Side-chain swaps in a minibinder against a Fic family protein

The target, a Fic family protein from Conchiformibius steedae, or possibly one domain of it: MMHPVELAAEMHERLVTIHPFIDGNGRTARLVMNLILLRNGYPITILDSENDKRLAYYDSLELAQTGKDSNKIQFKLFIANNVKHWLFVYLNLLAPNGNPDVQHKGYYFFKRIETLIQP

The starting binder, 79 residues long: MDEELQELFFEIQALRAMQRFIQLLVNGELSDEYMDKFFRKYAKEYRKYREKQPEVVNKALARIEAEFGDIFERAERRS

Co-folded model of the target and the binder:
């Protein structure tokens, strides 16, 4: 089973590459990507379109369109890093503006997971 | 699969689980029973990653722990 973030990236790229519409293919690809992410419990991810990051998006997407699997890694990394960024944004919003114990509970969560994955 | 990509996917999975946990806590939706089921579910997922690629998991957890402190620094200043 493919990781949901990987699937979201792949469907985004495939939709842009197939180019099934006269216009709106990029917007539709971002919508499909976010629907996959939301279905799997991830936050909406807004891709960074500022100048220094816009080139990374287009370059990695252009590379992925050659069709070889090794060429798709850069786009998947770009999407995954954006998903990670928005998870941090969400965690910062949930940090304790009305709940001063959030840091303590977050640390407890982290330590509990470490204990449960011990051999 | 690319090792860097695998590290990102595991890190993202862990952050998603933590975000979900904190959201439920803030909303007051956690009971003790639900909390145990929640952790068992995510521990099962994490154990599978650890069995396949323990070095990837260790690196990702260390990275999350380093970044985790940055997330909560603002909270300490307000309390």
């Amino acid at each position: 089973m493919m990781h949901p973030v990987e699937l979201a990236a792949e469907m985004h790229e495939r939709l842009v590459t197939i180019h099934p519409f006269i216009d709106g293919n990029g917007r539709t690809a971002r919508l499909v990507m976010n629907l996959i992410l939301l279905r799997n419990g991830y936050p909406i991810t807004i891709l960074d379109s500022e100048n220094d990051k816009r080139l990374a998006y287009y370059d990695s997407l252009e590379l992925a369109q050659t069709g070889k699997d090794s060429n798709k890694i850069q786009f998947k990394l770009f999407i995954a890093n954006n998903v990670k960024h928005w998870l941090f944004v969400y965690l910062n919003l949930l940090a304790p503006n009305g709940n001063p114990d959030v840091q303590h509970k977050g640390y407890y969560f982290f330590k509990r997971i470490e204990t449960l994955i011990q051999p | 699969m690319d090792e860097e990509l695998q590290e990102l996917f595991f890190e993202i999975q862990a952050l998603r689980a933590m975000q979900r946990f904190i959201q439920l806590l803030v909303n007051g939706e956690l009971s003790d029973e639900y909390m145990d089921k929640f952790f068992r579910k995510y521990a099962k997922e994490y154990r599978k990653y650890r069995e396949k690629q323990p070095e990837v998991v260790n690196k990702a957890l260390a990275r999350i722990e380093a970044e985790f402190g940055d997330i909560f620094e603002r909270a300490e200043r307000r309390s």

The site is mostly helical. The binder's first helix runs past target residues H3, Y42 and the stretch from I73 to L94, while its second and third helices meet the stretch around F109, F110 and I113. All structures here are computed, and each change in binding reflects a prediction model's judgment of the interface rather than a measurement. Every step edits the parent sequence, the best design so far, and is compared with it.

The first step, M18Q+E67I, underperforms in silico. Binder M18 lay against target F109, and binder E67 formed a salt bridge with target K84. The variant cannot be placed reliably, perhaps because it both puts a polar amide beside an aromatic ring and deletes a charge pair.

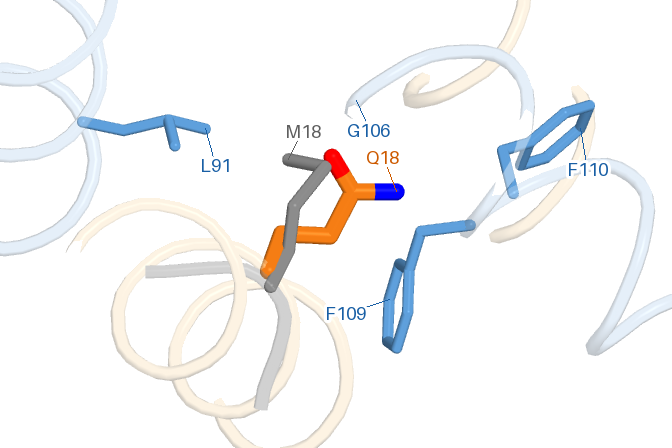
M18Q beside target L91, G106, F109 and F110, with the old side chain gray, the new one orange and target residues blue. Here and below, any dashes link polar atoms that lie close in one sampled model; the description keeps to bonds found in a majority of the models.

F9L+Q19K is predicted to stabilize the complex and becomes the parent sequence. On the binder's first helix, leucine keeps the phenylalanine's contacts with target H3, V5 and E6, while lysine adds target L87 to the glutamine's Y90 and L91. Binder I12 also reaches target H3 and V5, so the smaller residue 9 may let the helix settle differently.

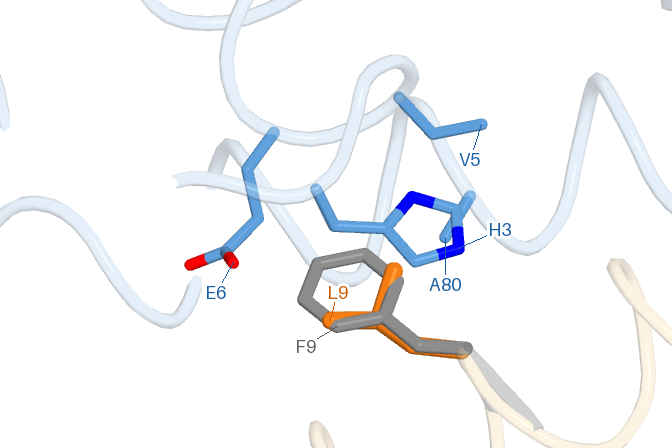
F9L with target H3, V5, E6 and A80.

R16W+F38M underperforms the new parent. Tryptophan keeps the arginine's hydrogen bond to the backbone of target N40 and adds one to G41, but binder I12 loses target H3 and V5. On the second helix, methionine only grazes target F109, which the phenylalanine pressed against. An extra hydrogen bond is no guarantee of a better design.

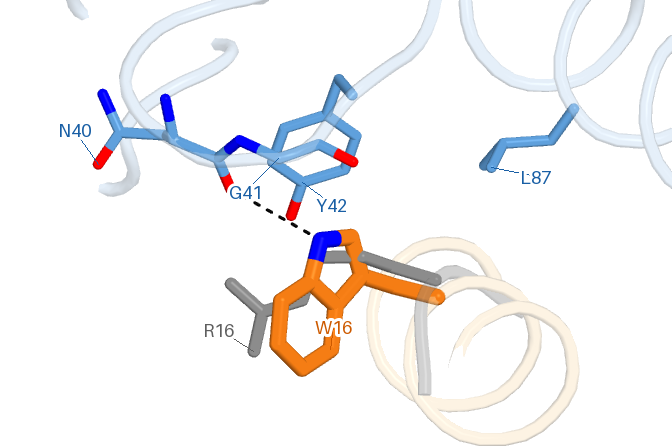
R16W with target N40, G41, Y42 and L87.

L5W+L8F is predicted to destabilize the complex severely. The two leucines, near the start of the first helix, covered target I73, K76, L77, A80 and N81. With aromatics there, no dependable binding mode emerges, which suggests too much bulk for closely fitted helices.

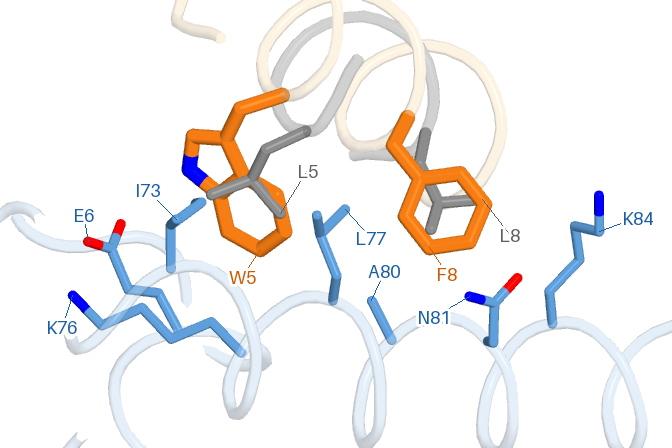
L5W+L8F with target E6, I73, K76, L77, A80, N81 and K84.

With A43E+L61T, the design underperforms in silico. Residue 43 still meets target L116, but now brings a charge to that greasy side chain. On the third helix, threonine touches target I117 in place of the leucine's F110, and binder R47 loses its hydrogen bond to the L116 backbone. Polar groups may suit this patch poorly.

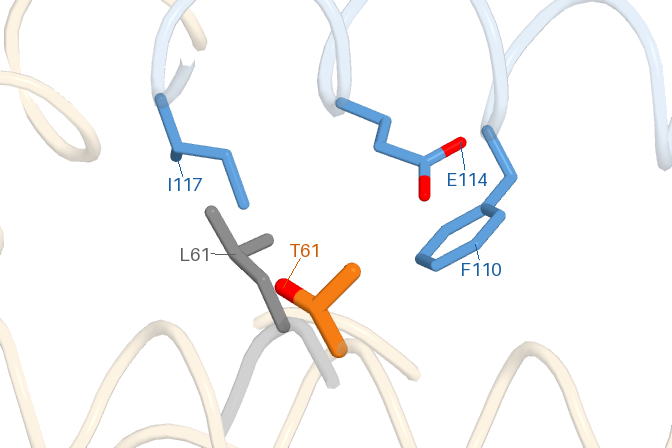
L61T with target F110, E114 and I117.

Y42F+V57A underperforms by a wide margin. Binder residue 42 sits more firmly against target I113 as phenylalanine, while alanine gives up the valine's faint contact with target I117. Farther away, binder I12 and Q13 both lose target H3. The local changes hardly explain so large a drop, though altered packing within the binder could.

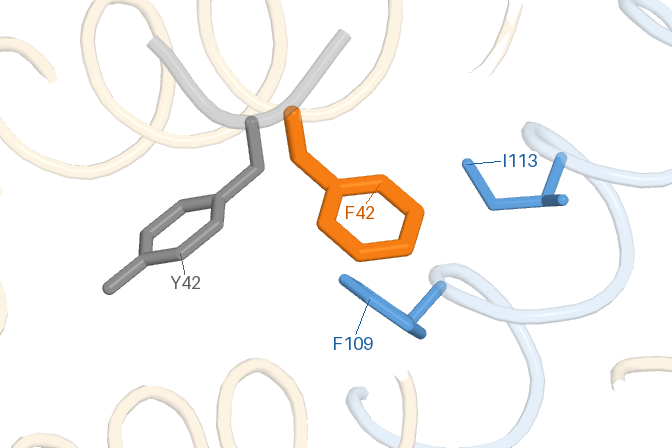
Binder Y42F with target F109 and I113.

For L9N+F21L, the prediction is strong destabilization. Binder L9 covered target H3, V5 and E6, and binder F21 rested on target F109. The model finds no convincing placement, plausibly because one contact turns polar as the other shrinks.

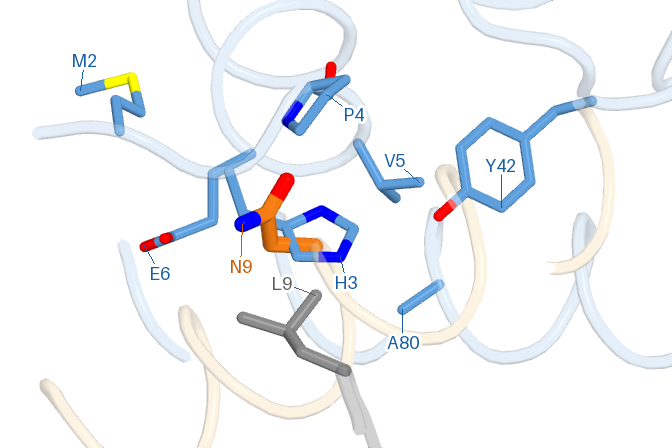
L9N overlaid on the parent's pose, with target M2, H3, P4, V5, E6, Y42 and A80.

F38M+F72M performs about level with the parent in silico and is not kept. M38 again only brushes target F109, and residue 72, in the binder's closing loop, trades target Y107 for Q103 and H104. F38M thus seems tolerable, pointing to R16W as the earlier liability, unless F72M compensates here.

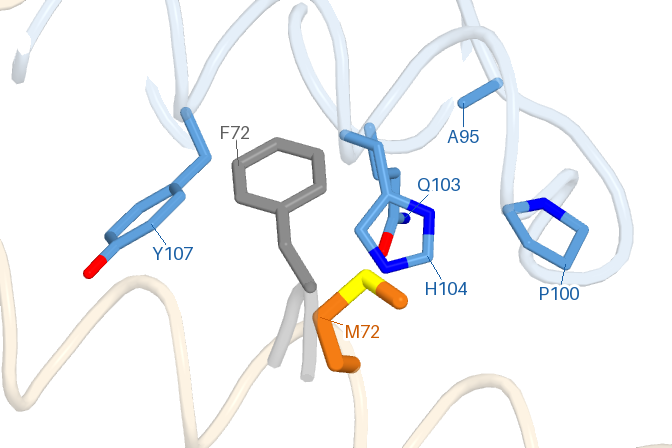
F72M with target A95, P100, Q103, H104 and Y107.

Y46F+I71L outperforms the parent in silico, and both swaps carry forward. Without its hydroxyl, binder residue 46 keeps target I113 but loses I117. Leucine lightly touches target Q103, where the isoleucine had no consistent partner. New hydrogen bonds from binder Q13 to target Y42 and from binder R50 to the target I117 backbone suggest that the gain may be indirect.

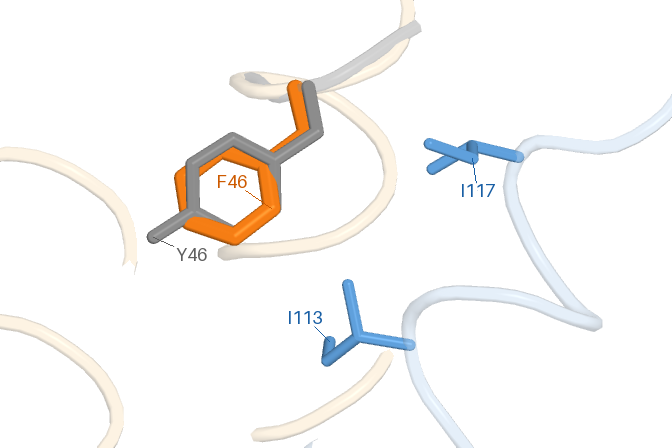
Y46F with target I113 and I117.

L9A+F46M is predicted to be heavily destabilizing, and its pose is uncertain. Alanine offers little to replace the leucine's cover of target H3, V5 and E6, and a flexible methionine replaces the ring against target I113. Both variants that shrink L9 or make it polar fare badly, although each carries a second swap.

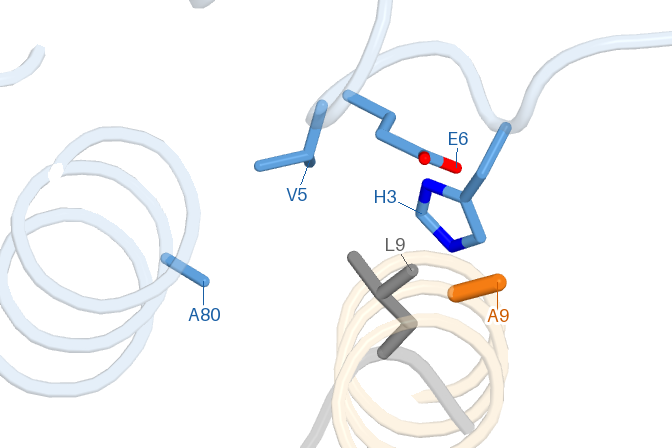
L9A superimposed on the parent's pose, with target H3, V5, E6 and A80.

Next, F39V+F72P underperforms in silico. Binder F39 spanned target Y108, F109, R112 and I113, whereas valine reaches only F109 and R112. Proline loses the loop's hold on target Q103 and Y107. Both swaps give up nonpolar contact, a likely cause of the decline.

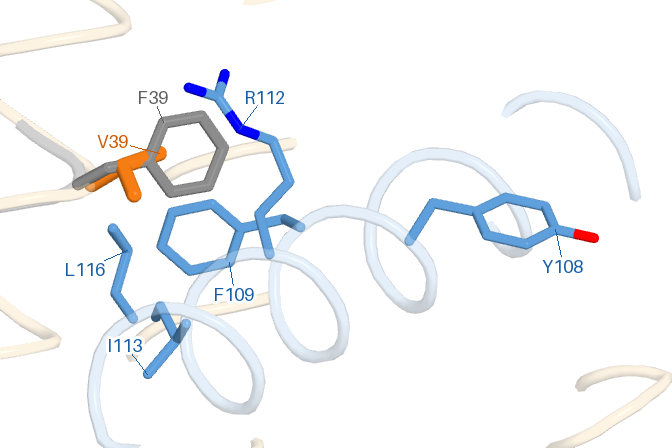
F39V with target Y108, F109, R112, I113 and L116.

Q13E+F38Y also falls short of the parent in the prediction. Glutamate keeps the hydrogen bonds to target H3 and Y42, and tyrosine stays on target F109. However, binder L9 loses its backbone hydrogen bond to H3, and binder I12 slips off H3 and V5. The added charge may unsettle this corner.

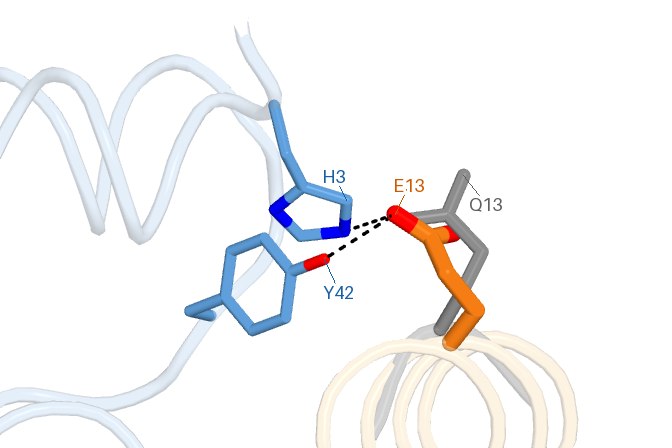
Q13E with target H3 and Y42.

A14F+D36E is predicted to stabilize the complex, giving a new parent sequence. Binder A14 scarcely reached target F109, but phenylalanine engages F109, F110 and I113, apparently filling spare hydrophobic space. On the second helix, the longer glutamate turns a marginal contact with target R112 into a salt bridge. Either swap could account for the gain.

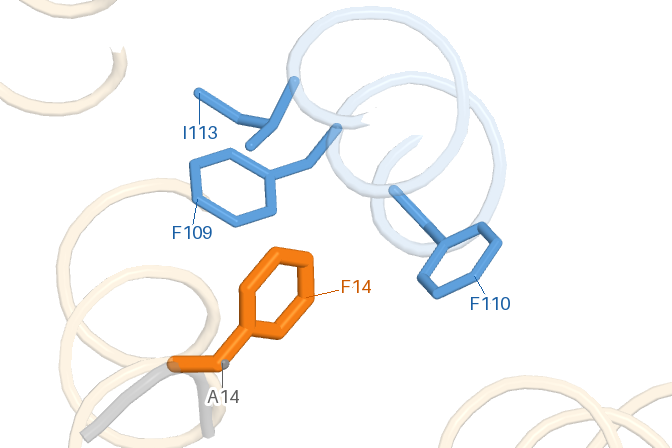
A14F with target F109, F110 and I113.

E36Y+E67R underperforms badly in silico. The glutamates' salt bridges to target R112 and K84 both vanish, and the binder shifts. Tyrosine just skims target L116, while arginine, which now shares K84's charge, finds no lasting partner. These basic target residues appear to favor acidic neighbors.

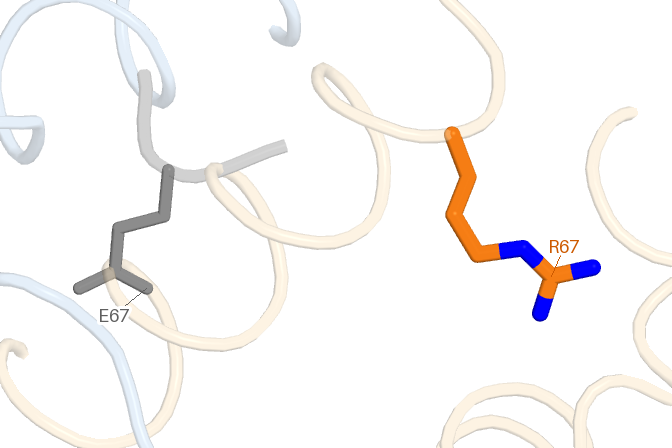
E67R with the old binder overlaid on the new pose and no target residue close enough to draw.

A large predicted destabilization follows F14W+R50I. Tryptophan keeps target F110 and I113 but loses F109, so the bigger ring may fit less well. Binder R50 lay along target I117 and P119, whereas the shorter isoleucine hardly reaches I117.

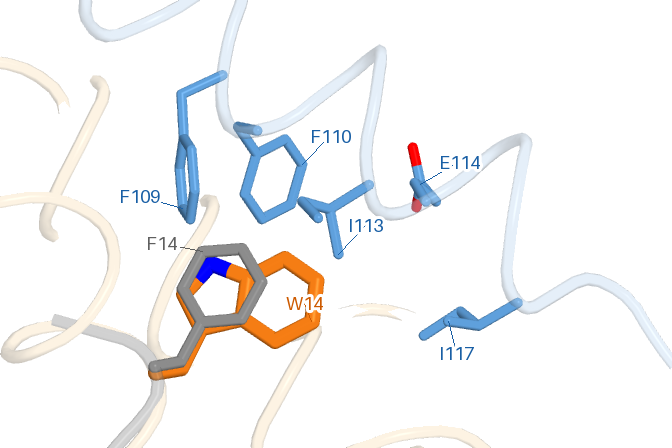
F14W with target F109, F110, I113, E114 and I117.

F39I+E73P outperforms the parent in silico and is kept. Isoleucine loses target L116 but retains Y108, F109, R112 and I113, a span that valine did not manage. In the binder's loop, proline meets target Q103, where glutamate had no regular contact, and may also stiffen the chain. Binder M35, R40 and L71 gain contacts with target K105, L116 and N92, respectively.

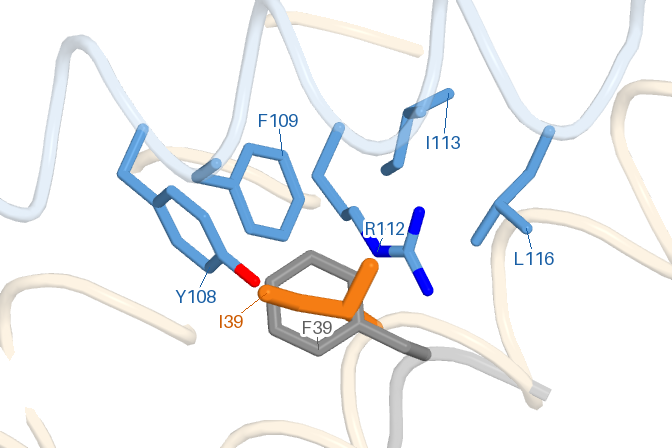
F39I with target Y108, F109, R112, I113 and L116.

That variant is the best overall. It carries F9L+A14F+Q19K+D36E+F39I+Y46F+I71L+E73P and far outperforms the start in silico, with a confidently modelled interface.

Its sequence is: MDEELQELLFEIQFLRAMKRFIQLLVNGELSDEYMEKFIRKYAKEFRKYREKQPEVVNKALARIEAEFGDLFPRAERRS

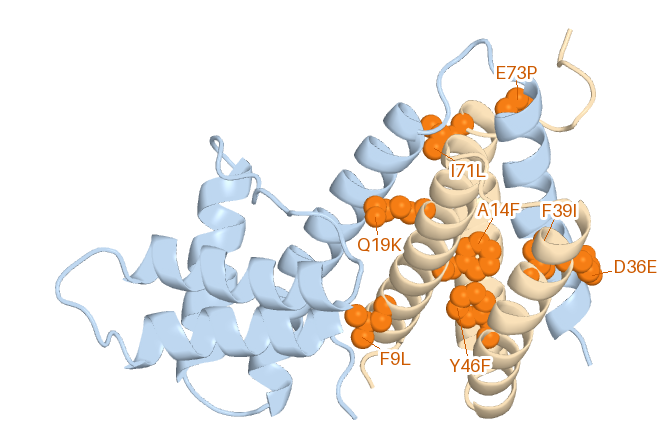
The whole final complex, with the target pale blue, the binder pale orange and side chains changed from the start as orange spheres.

Since every step changes two residues, the lessons for single positions are inferences. The predictions favor a binder that covers the target's F109, F110 and I113 with well-fitted nonpolar side chains: phenylalanine at binder positions 14, 21 and 46, methionine at 18, isoleucine at 39 and leucine at 61. Along the first helix, they favor leucines at 5 and 8 against target L77, and L9, I12 and a neutral Q13 around target H3. Around this core, they favor glutamates at binder 36 and 67 for target R112 and K84, and arginines at 16 and 50 beside target N40 and I117.

The designs predicted to fare worse suggest what to avoid: oversized rings at binder positions 5, 8, 14 and 16, small or polar residues in the hydrophobic contacts, and swaps that break the two glutamates' salt bridges.